The target is a bacterial molybdenum cofactor carrier.

Target sequence: MTLPLRRVISGGQTGVDRGALDAAIAASFPHGGMCPRERRAEDGPIPERYDLTESGSPEYPIRTERNVADADATLILTVGAPTGGTRLTVSIARRLARPLRIVDLDEDGEAAADVVAWIHETGIGILNVAGPRESGVPGIAERAEAFMSDVLARLGDPIP

Starting minibinder sequence: NEEIRELLEDLIEEFMDFLKDSAAQKKKKKKKGKKGVSEEEVEEFLKWMIKKLAEFIAEMASQ

Structure prediction before any mutation:
């Protein structure tokens, strides 16, 4: 029997990180994650509505490694091949031998169903979501929110 | 070799993002009197980057 998804986490950065947390909040779904010291992000301190714990370090990759390690799996939402911090996250997940799924948001719309199947088959309880910051791919936060809302809606199908 | 180049590119991009975000952090916290990027935070980040590169090189040498 596969345990249901219980929490979505991210690093709280603009873009994919923020979109994933916003989707969870809108769905009244548990969220969390580690963020950098002083809640550092490209748009200033991360708003308090995001239930994040500071890593104690200002380096983004340190909180990223913590999130990968603390989660059962990592989902990367991207446009094109991962680069920069997103590619570092891929490397970390592979080095820590954590399940990893990369979704290119410009691809076929069946990706949400595939992610749902992956979550069930892998037995993911805590899902880390990562991807580009907003300044790197303008509009990505809204797209990530829409994608994650679809995933959460499909997972929330009632068990009668 | 290619993996080292990719790692270095990604670390540099993270460092540049860190510097840009520190300016944004300063603007939001100006009433606390703090400067933007502290020398301590820059040094901490650079030491971390050097450590990660060294670890990667050591892994490659062990293969």
């Amino acid at each position: 029997m596969t345990l249901p998804l219980r929490r979505v986490i991210s690093g709280g950065q603009t873009g994919v990180d923020r979109g994933a947390l916003d989707a969870a909040i809108a769905a009244s779904f548990p969220h969390g994650g580690m963020c950098p010291r002083e809640r550092r992000a490209e748009d200033g301190p991360i708003p308090e509505r995001y239930d994040l714990t500071e890593s104690g370090s200002p380096e983004y990759p340190i909180r990223t490694e913590r999130n990968v390690a603390d989660a059962d799996a990592t989902l990367i939402l991207t446009v094109g091949a991962p680069t920069g911090g997103t590619r570092l996250t891929v490397s970390i997940a592979r080095r820590l031998a954590r399940p990893l799924r990369i979704v290119d948001l410009d691809e076929d719309g069946e990706a949400a169903a595939d992610v749902v199947a992956w979550i069930h088959e892998t037995g993911i309880g805590i899902l880390n979501v990562a991807g580009p910051r907003e300044s790197g791919v303008p509009g990505i936060a809204e797209r990530a929110e829409a994608f994650m809302s679809d995933v959460l809606a499909r997972l929330g199908d009632p068990i009668p | 070799n290619e993996e080292i180049r990719e790692l270095l590119e990604d670390l540099i991009e993270e460092f540049m993002d860190f510097l840009k975000d520190s300016a944004a952090q300063k603007k939001k916290k100006k009433k606390k009197g703090k400067k933007g990027v502290s020398e301590e935070e820059v040094e901490e980040f650079l030491k971390w980057m050097i450590k990660k590169l060294a670890e990667f090189i050591a892994e490659m040498a062990s293969q």

All structures and binding effects described here are computed predictions, not measurements.

The first variant changes the binder's leucine 7 to methionine, aspartate 10 to alanine, phenylalanine 18 to tryptophan and phenylalanine 45 to isoleucine. On the target, Leu7 grazes Leu88, Asp10 pairs with Arg87 and hydrogen-bonds to the Gly84 backbone, Phe18 rests on Arg40 and Pro58, and Phe45 meets Glu59. Against the reference (the best design so far, here the starting one), the predicted verdict is detrimental, so the mutations are dropped. No reliable placement emerges. Alanine cannot supply Asp10's polar contacts, though any of the changes could be responsible.

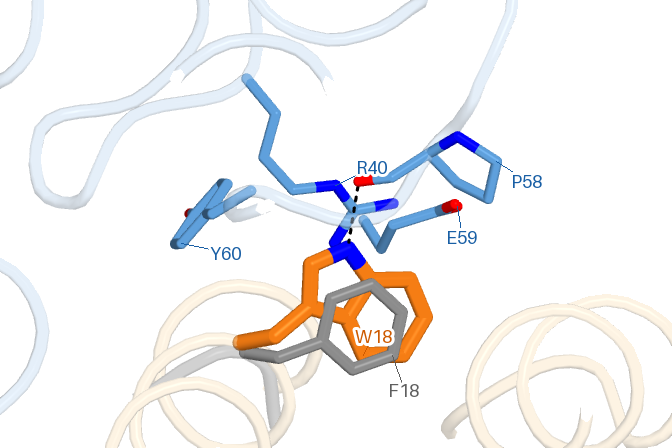
Phenylalanine 18 to tryptophan near the target's Arg40 and Pro58, with the old side chain gray, the new one orange and target residues blue. These views use one predicted model apiece and draw its polar contacts as dashes; the text goes by what most predictions agree on, which may be fewer bonds.

Next come glutamate 6 to serine, aspartate 10 to glutamate, serine 22 to threonine and lysine 28 to serine. Glu6 and Asp10 both form salt bridges with the target's Arg87, Ser22 hydrogen-bonds to its Arg40, and Lys28 brushes its Asp43, Gly44 and Pro45. Afterwards, the binder is predicted to hold on far more loosely than the reference. Its position is uncertain. Glutamate preserves Asp10's charge but adds a carbon, which may spoil the reach to the target's backbone.

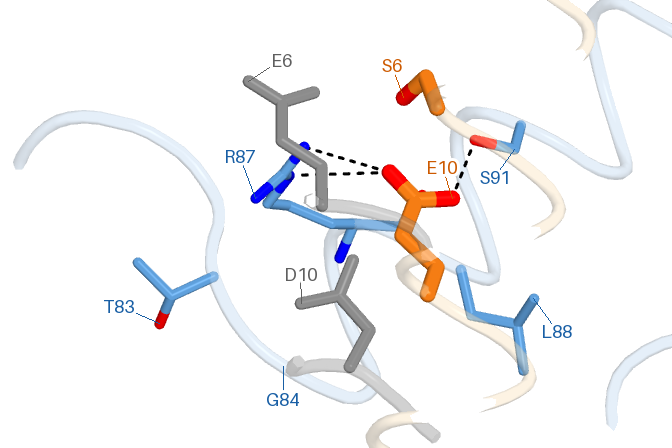
Aspartate 10 to glutamate and glutamate 6 to serine, near the target's Gly84 and Arg87.

Glutamate 13 to tyrosine is paired with lysine 28 to methionine. Glu13 lies against the target's Gly84, and Lys28 only skims the loop around its Gly44. The predicted affinity comes out behind the reference. The model finds no dependable arrangement, and the modest original contacts do not explain why.

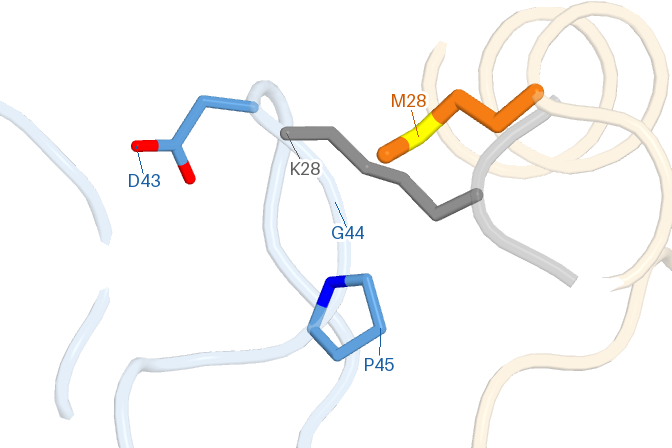
Lysine 28 to methionine, overlaid on the reference pose by the target's Asp43, Gly44 and Pro45.

The following variant takes glutamate 14 to arginine, aspartate 17 to serine, lysine 28 to tyrosine and lysine 52 to arginine. Glu14 touches the target's Pro61 and hydrogen-bonds to its Gly85 backbone, while Lys28 is peripheral. Asp17 and Lys52 form salt bridges with the target's Arg133 and Glu65, respectively. Predicted binding deteriorates sharply, with no trustworthy pose. Removing two acids and adding a positive charge probably suits this arginine-rich surface poorly.

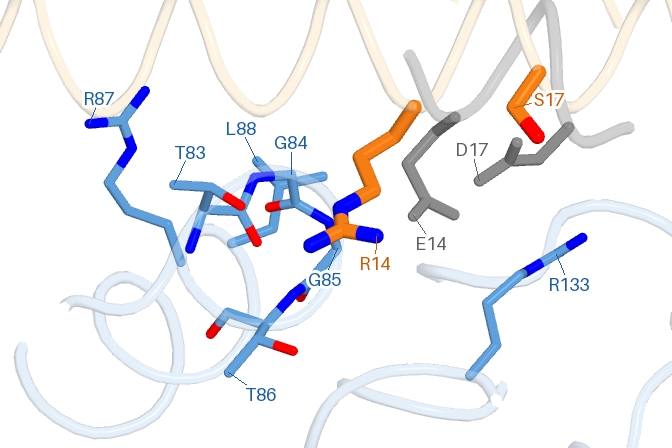
Glutamate 14 to arginine and aspartate 17 to serine, overlaid on the reference pose near the target's Gly85 and Arg133.

Now glutamate 13 goes to threonine, aspartate 21 to lysine, lysine 28 to leucine and lysine 29 to tyrosine. Glu13 and Lys28 make light contacts, and Lys29 pairs with the target's Glu38. Asp21 sits against the target's Ala41 and Glu42, hydrogen-bonding to its Tyr60 and pairing with its Arg133. This yields a binder expected to grip far less firmly than the reference. Its docking is unresolved. Lysine at 21 might suit the target's Glu42, but it would face Arg133 with a like charge, a plausible cost.

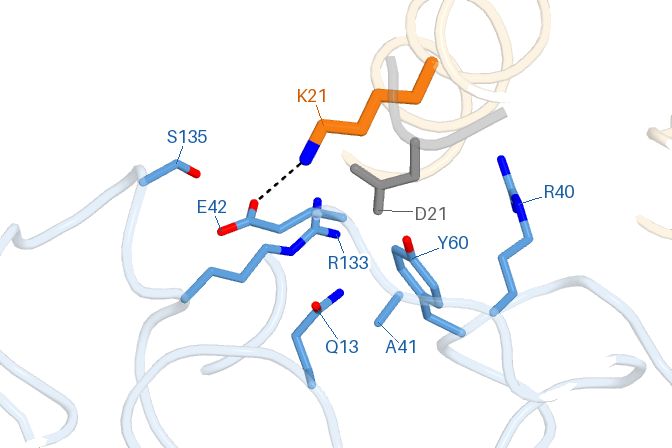
Aspartate 21 to lysine among the target's Glu42, Tyr60 and Arg133.

Another variant combines aspartate 10 to glutamine, glutamate 13 to leucine, alanine 24 to threonine and lysine 28 to histidine. Asp10 engages the target's Gly84 and Arg87, Glu13 also meets Gly84, and Ala24 and Lys28 hardly reach the target. The computed verdict is strongly detrimental, and no convincing complex forms. Alanine, glutamate and glutamine at 10 have all accompanied losses, suggesting that both aspartate's charge and its short length matter, although none is tested alone.

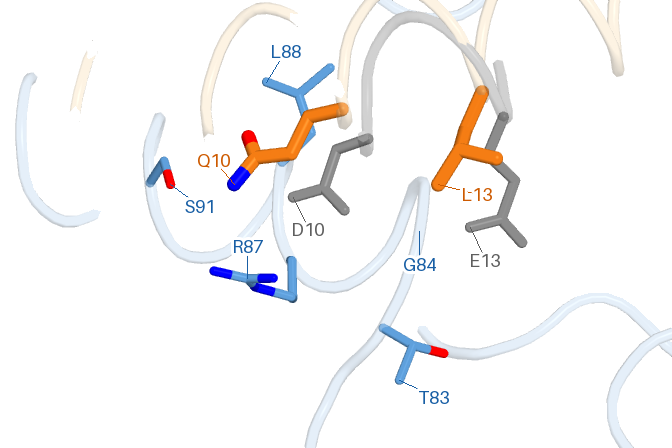
Aspartate 10 to glutamine and glutamate 13 to leucine, beside the target's Gly84 and Arg87.

The next mutations are isoleucine 12 to leucine, glutamine 25 to leucine, valine 37 to alanine and phenylalanine 56 to glutamate. Only Gln25 has steady target contacts, lying on Arg40 and Pro45 and hydrogen-bonding to the Glu38 backbone. With these changes, the binder is predicted to hold on more tightly than the reference, and it becomes the new reference. Leu25 gives up the hydrogen bond and nestles against all three target residues. The other mutated positions still make no steady contact, and Lys52 loses its salt bridge to the target's Glu65. Leucine plausibly suits the proline ring and the carbon stems of the charged side chains, but the credit belongs to the set.

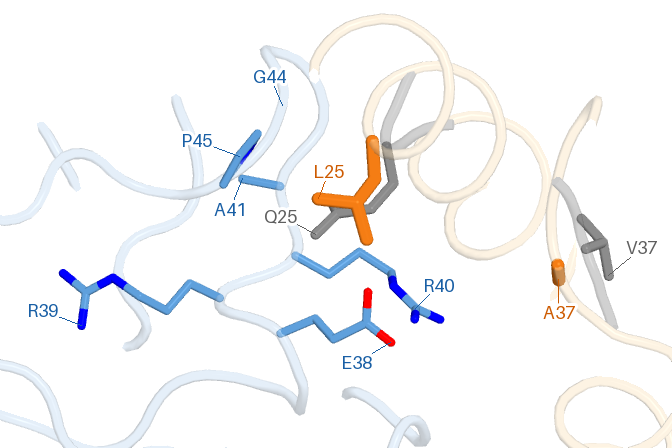
Glutamine 25 to leucine and valine 37 to alanine, with the target's Glu38, Arg40 and Pro45.

Lysine 26 to alanine then comes with glutamate 59 to phenylalanine. Neither binder residue touches the target consistently. The predicted affinity comes out ahead of the reference, and both mutations are carried forward. Ala26 makes no lasting contact, but Phe59 lies against the target's Arg95, and the previously introduced Glu56 now forms a salt bridge with that arginine. An aromatic ring and a nearby acid are good partners for arginine, so the gain may come from extending the interface along the binder's second helix.

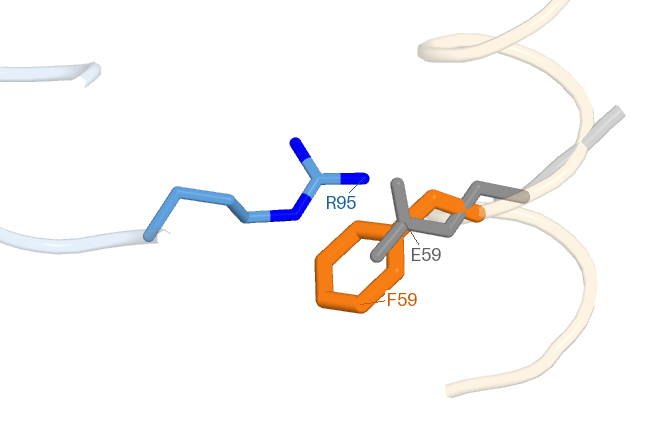
Glutamate 59 to phenylalanine beside the target's Arg95.

The next variant changes phenylalanine 18 to alanine, lysine 29 to arginine, glutamate 56 to proline and phenylalanine 59 to valine. On the target, Phe18 covers Arg40 and Pro58, Lys29 pairs with Glu38, and Glu56 and Phe59 share Arg95. Modelled binding deteriorates greatly, and the binder cannot be placed with assurance. Likely costs include the loss of two aromatic rings and the arrival of proline, which lacks the backbone hydrogen a helix needs.

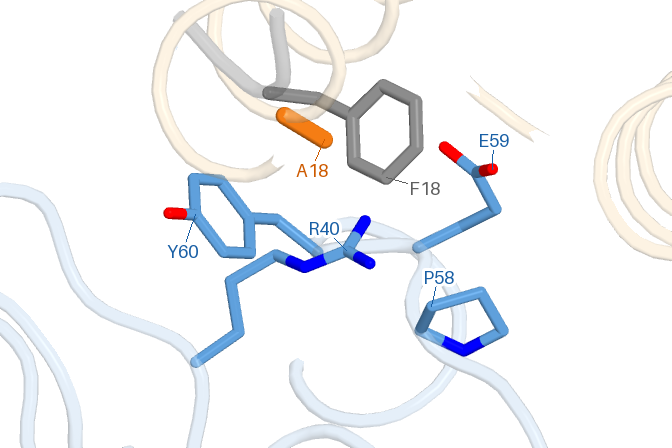
Phenylalanine 18 to alanine near the target's Arg40, Pro58 and Tyr60.

Aspartate 21 to leucine follows, with leucine 25 to lysine, glutamate 44 to proline and glutamate 56 to lysine. Asp21 now hydrogen-bonds to the target's Gln13 as well as Tyr60, and Leu25 covers its Pro45. Asp21, Glu44 and Glu56 pair with the target's Arg133, Arg37 and Arg95, respectively. The resulting binder is predicted to grip much less firmly than the reference. No clear binding mode appears, perhaps because acids facing arginines are removed and a proline interrupts the second helix.

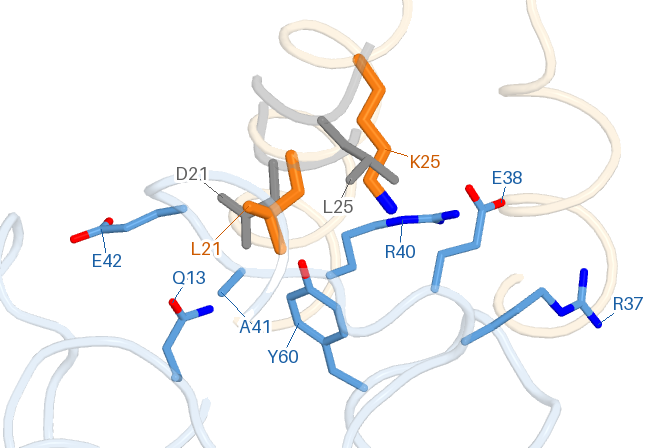
Aspartate 21 to leucine and leucine 25 to lysine, overlaid on the reference pose near the target's Gln13, Arg40 and Tyr60.

Next are leucine 7 to methionine, leucine 11 to isoleucine, glutamate 44 to asparagine and phenylalanine 45 to valine. Leu11 contacts the target's Leu88, which Leu7 just reaches. Glu44 and Phe45 lie on the target's Pro58 and Glu59, with Glu44 also pairing with its Arg37. The predicted verdict is heavily detrimental, and the pose is unreliable. Valine, like isoleucine earlier, may be a poor substitute for the broad ring at 45, and asparagine cannot keep the salt bridge.

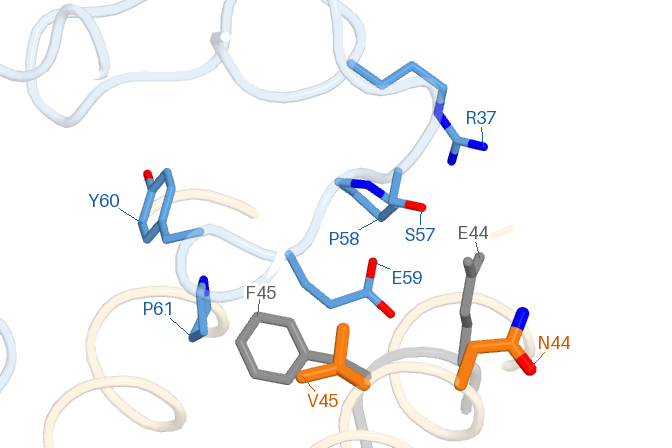
Phenylalanine 45 to valine and glutamate 44 to asparagine, by the target's Arg37, Pro58 and Glu59.

This variant takes leucine 11 to aspartate, glutamate 14 to lysine, glutamate 41 to proline and glutamate 55 to arginine. Leu11 and Glu14 touch the target's Leu88, Glu41 bridges its Arg37 and Arg40, and Glu55 has no regular partner. Afterwards, the binder is expected to hold on far more loosely than the reference. The prediction settles on no firm arrangement. A charge against the target's leucine, a helical proline and a more positive surface could each contribute.

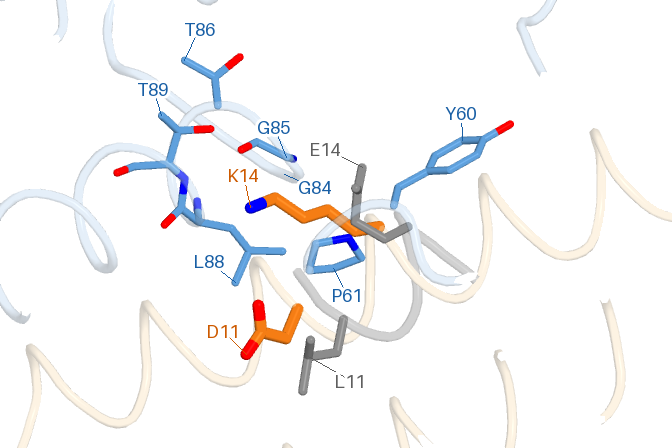
Glutamate 14 to lysine and leucine 11 to aspartate, overlaid on the reference pose near the target's Gly85 and Leu88.

Then come glutamate 13 to aspartate, leucine 25 to glutamine, glutamate 41 to asparagine and glutamate 44 to alanine. On the target, Glu13 grazes Gly84, Leu25 covers Glu38, Arg40 and Pro45, both Glu41 and Glu44 pair with Arg37, and Glu41 also pairs with Arg40. The computed affinity comes out far behind the reference. Asp13 sits closer against Gly84, but Gln25 exchanges leucine's packing for a hydrogen bond to Arg40. Asn41 keeps only its contact with the target's Pro58, and Ala44 scarcely reaches its Glu59. The vanished salt bridges and thinner packing probably outweigh what is gained.

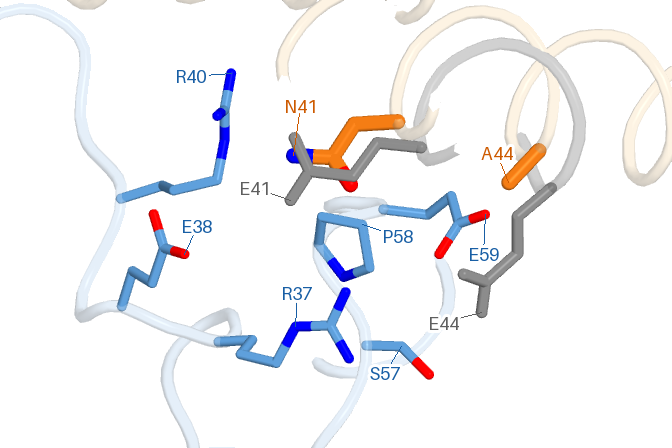
Glutamate 41 to asparagine and glutamate 44 to alanine, near the target's Arg37, Arg40 and Pro58.

Glutamate 9 to aspartate is combined with lysine 28 to arginine, glutamate 41 to alanine and glutamate 44 to asparagine. Glu9 pairs with the target's Arg87, Lys28 now rests on its Pro45, and Glu41 and Glu44 share its Arg37. Predicted binding deteriorates steeply, leaving the binder's location in doubt. The first two mutations preserve charge, so suspicion again falls on neutralizing 41 and 44.

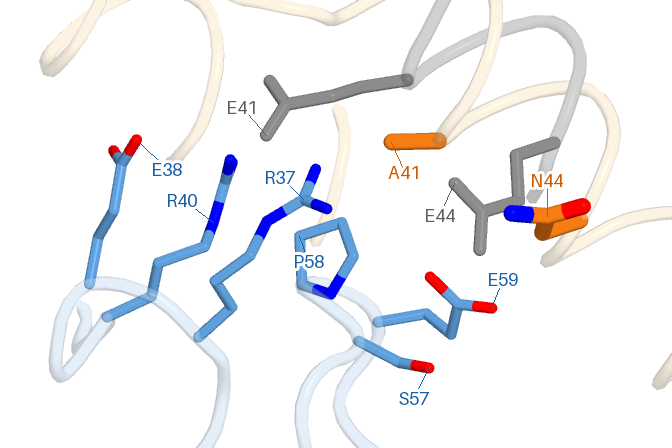
Glutamate 41 to alanine and glutamate 44 to asparagine, beside the target's Arg37 and Arg40.

The next pair is leucine 11 to phenylalanine and phenylalanine 18 to methionine. Leu11 meets the target's Leu88, and Phe18 spans its Arg40 and Pro58. These yield a binder predicted to grip far less firmly than the reference. Phe11 still touches Leu88, but Met18 retains only Pro58. Elsewhere, Lys29 and Glu44 lose their salt bridges, while Lys52 regains one and Lys28 adds a hydrogen bond. Together with the tryptophan and alanine variants, this suggests that phenylalanine's size and flat face suit position 18, though crowding at 11 could also matter.

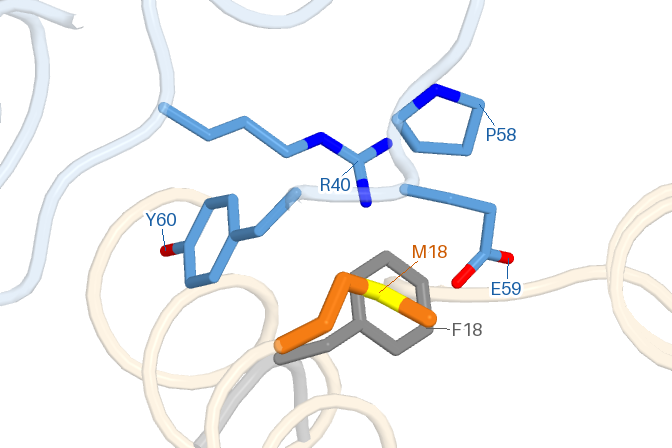
Phenylalanine 18 to methionine near the target's Arg40 and Pro58.

Now glutamate 6 goes to isoleucine, lysine 28 to alanine, lysine 34 to serine and leucine 53 to threonine. Glu6 lies against the target's Arg87 in a salt bridge, Lys28 touches its Pro45, and the other two have no stable target contacts. The predicted verdict is beneficial, making this the reference. Ile6 still leans on Arg87, Ala28 only brushes the target's Gly44 and Pro45, and Ser34 and Thr53 gain no partners. The contacts do not readily explain the gain. Glu6's charge seems dispensable here, perhaps because Asp10 still pairs with Arg87, and removing two lysines may help against a surface rich in arginine.

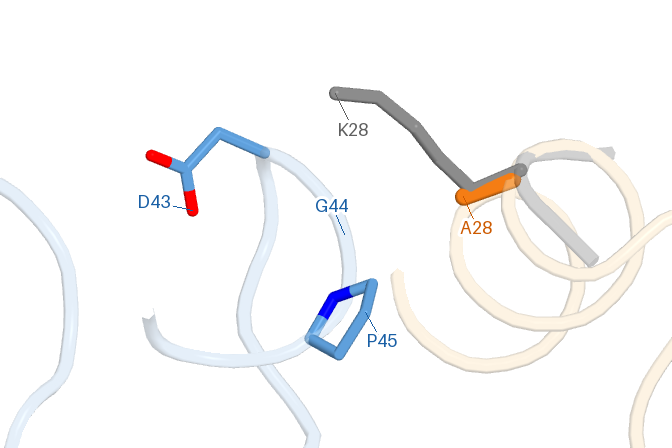
Lysine 28 to alanine by the target's Asp43, Gly44 and Pro45.

Glutamate 13 to lysine comes with glutamate 14 to proline, glutamate 41 to glutamine and phenylalanine 45 to tyrosine. On the target, Glu13 skims Gly84, Glu14 touches Gly85 and Leu88, Glu41 pairs with Arg37 and Arg40, and Phe45 covers Pro58 and Glu59. After these mutations, the binder is predicted to hold on much more loosely than the reference. No credible pose results. Proline may distort the first helix, and glutamine retains the shape of Glu41 without its charge.

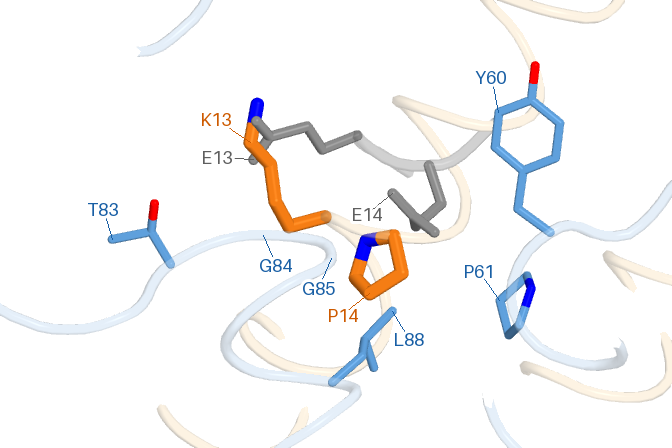
Glutamate 14 to proline and glutamate 13 to lysine, overlaid on the reference pose near the target's Gly84, Gly85 and Leu88.

The best design overall is the variant that introduced Ile6, Ala28, Ser34 and Thr53. It inherits Leu12, Leu25, Ala26, Ala37, Glu56 and Phe59, and is predicted to bind far better than the start, with a confidently modelled interface.

Final sequence: NEEIRILLEDLLEEFMDFLKDSAALAKAKKKKGSKGASEEEVEEFLKWMIKKTAEEIAFMASQ

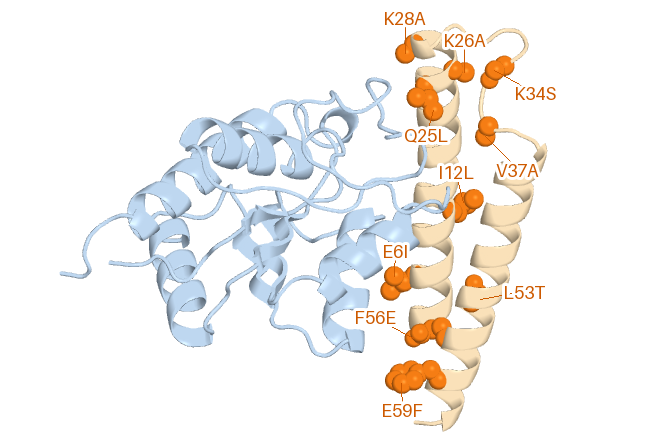
The final complex, with the target pale blue, the binder pale orange and side chains that differ from the start as orange spheres.

For this target, the predictions favor binder acids facing its arginines: Asp10 at Arg87, Asp17 and Asp21 at Arg133, Glu41 at Arg37 and Arg40, Glu44 at Arg37, and Glu56 at Arg95. Short aspartates appear well suited to 10 and 21, where they also make hydrogen bonds.

Around these, the predictions favor nonpolar packing. On the first helix, Ile6 meets the target's Arg87, Leu11 and the stem of Glu14 its Leu88, Phe18 its Arg40, Pro58 and Tyr60, and Leu25 its Glu38, Arg40 and Pro45. On the second, Phe45 covers the target's Pro58 and Glu59, Trp48 (never varied) its Glu59, Pro61 and Ile62, and Phe59 its Arg95.

They disfavor neutralizing or reversing the central acids, replacing Phe18 or Phe45, and putting proline into either helix. Because every variant carries several mutations, these preferences are inferences from groups of changes.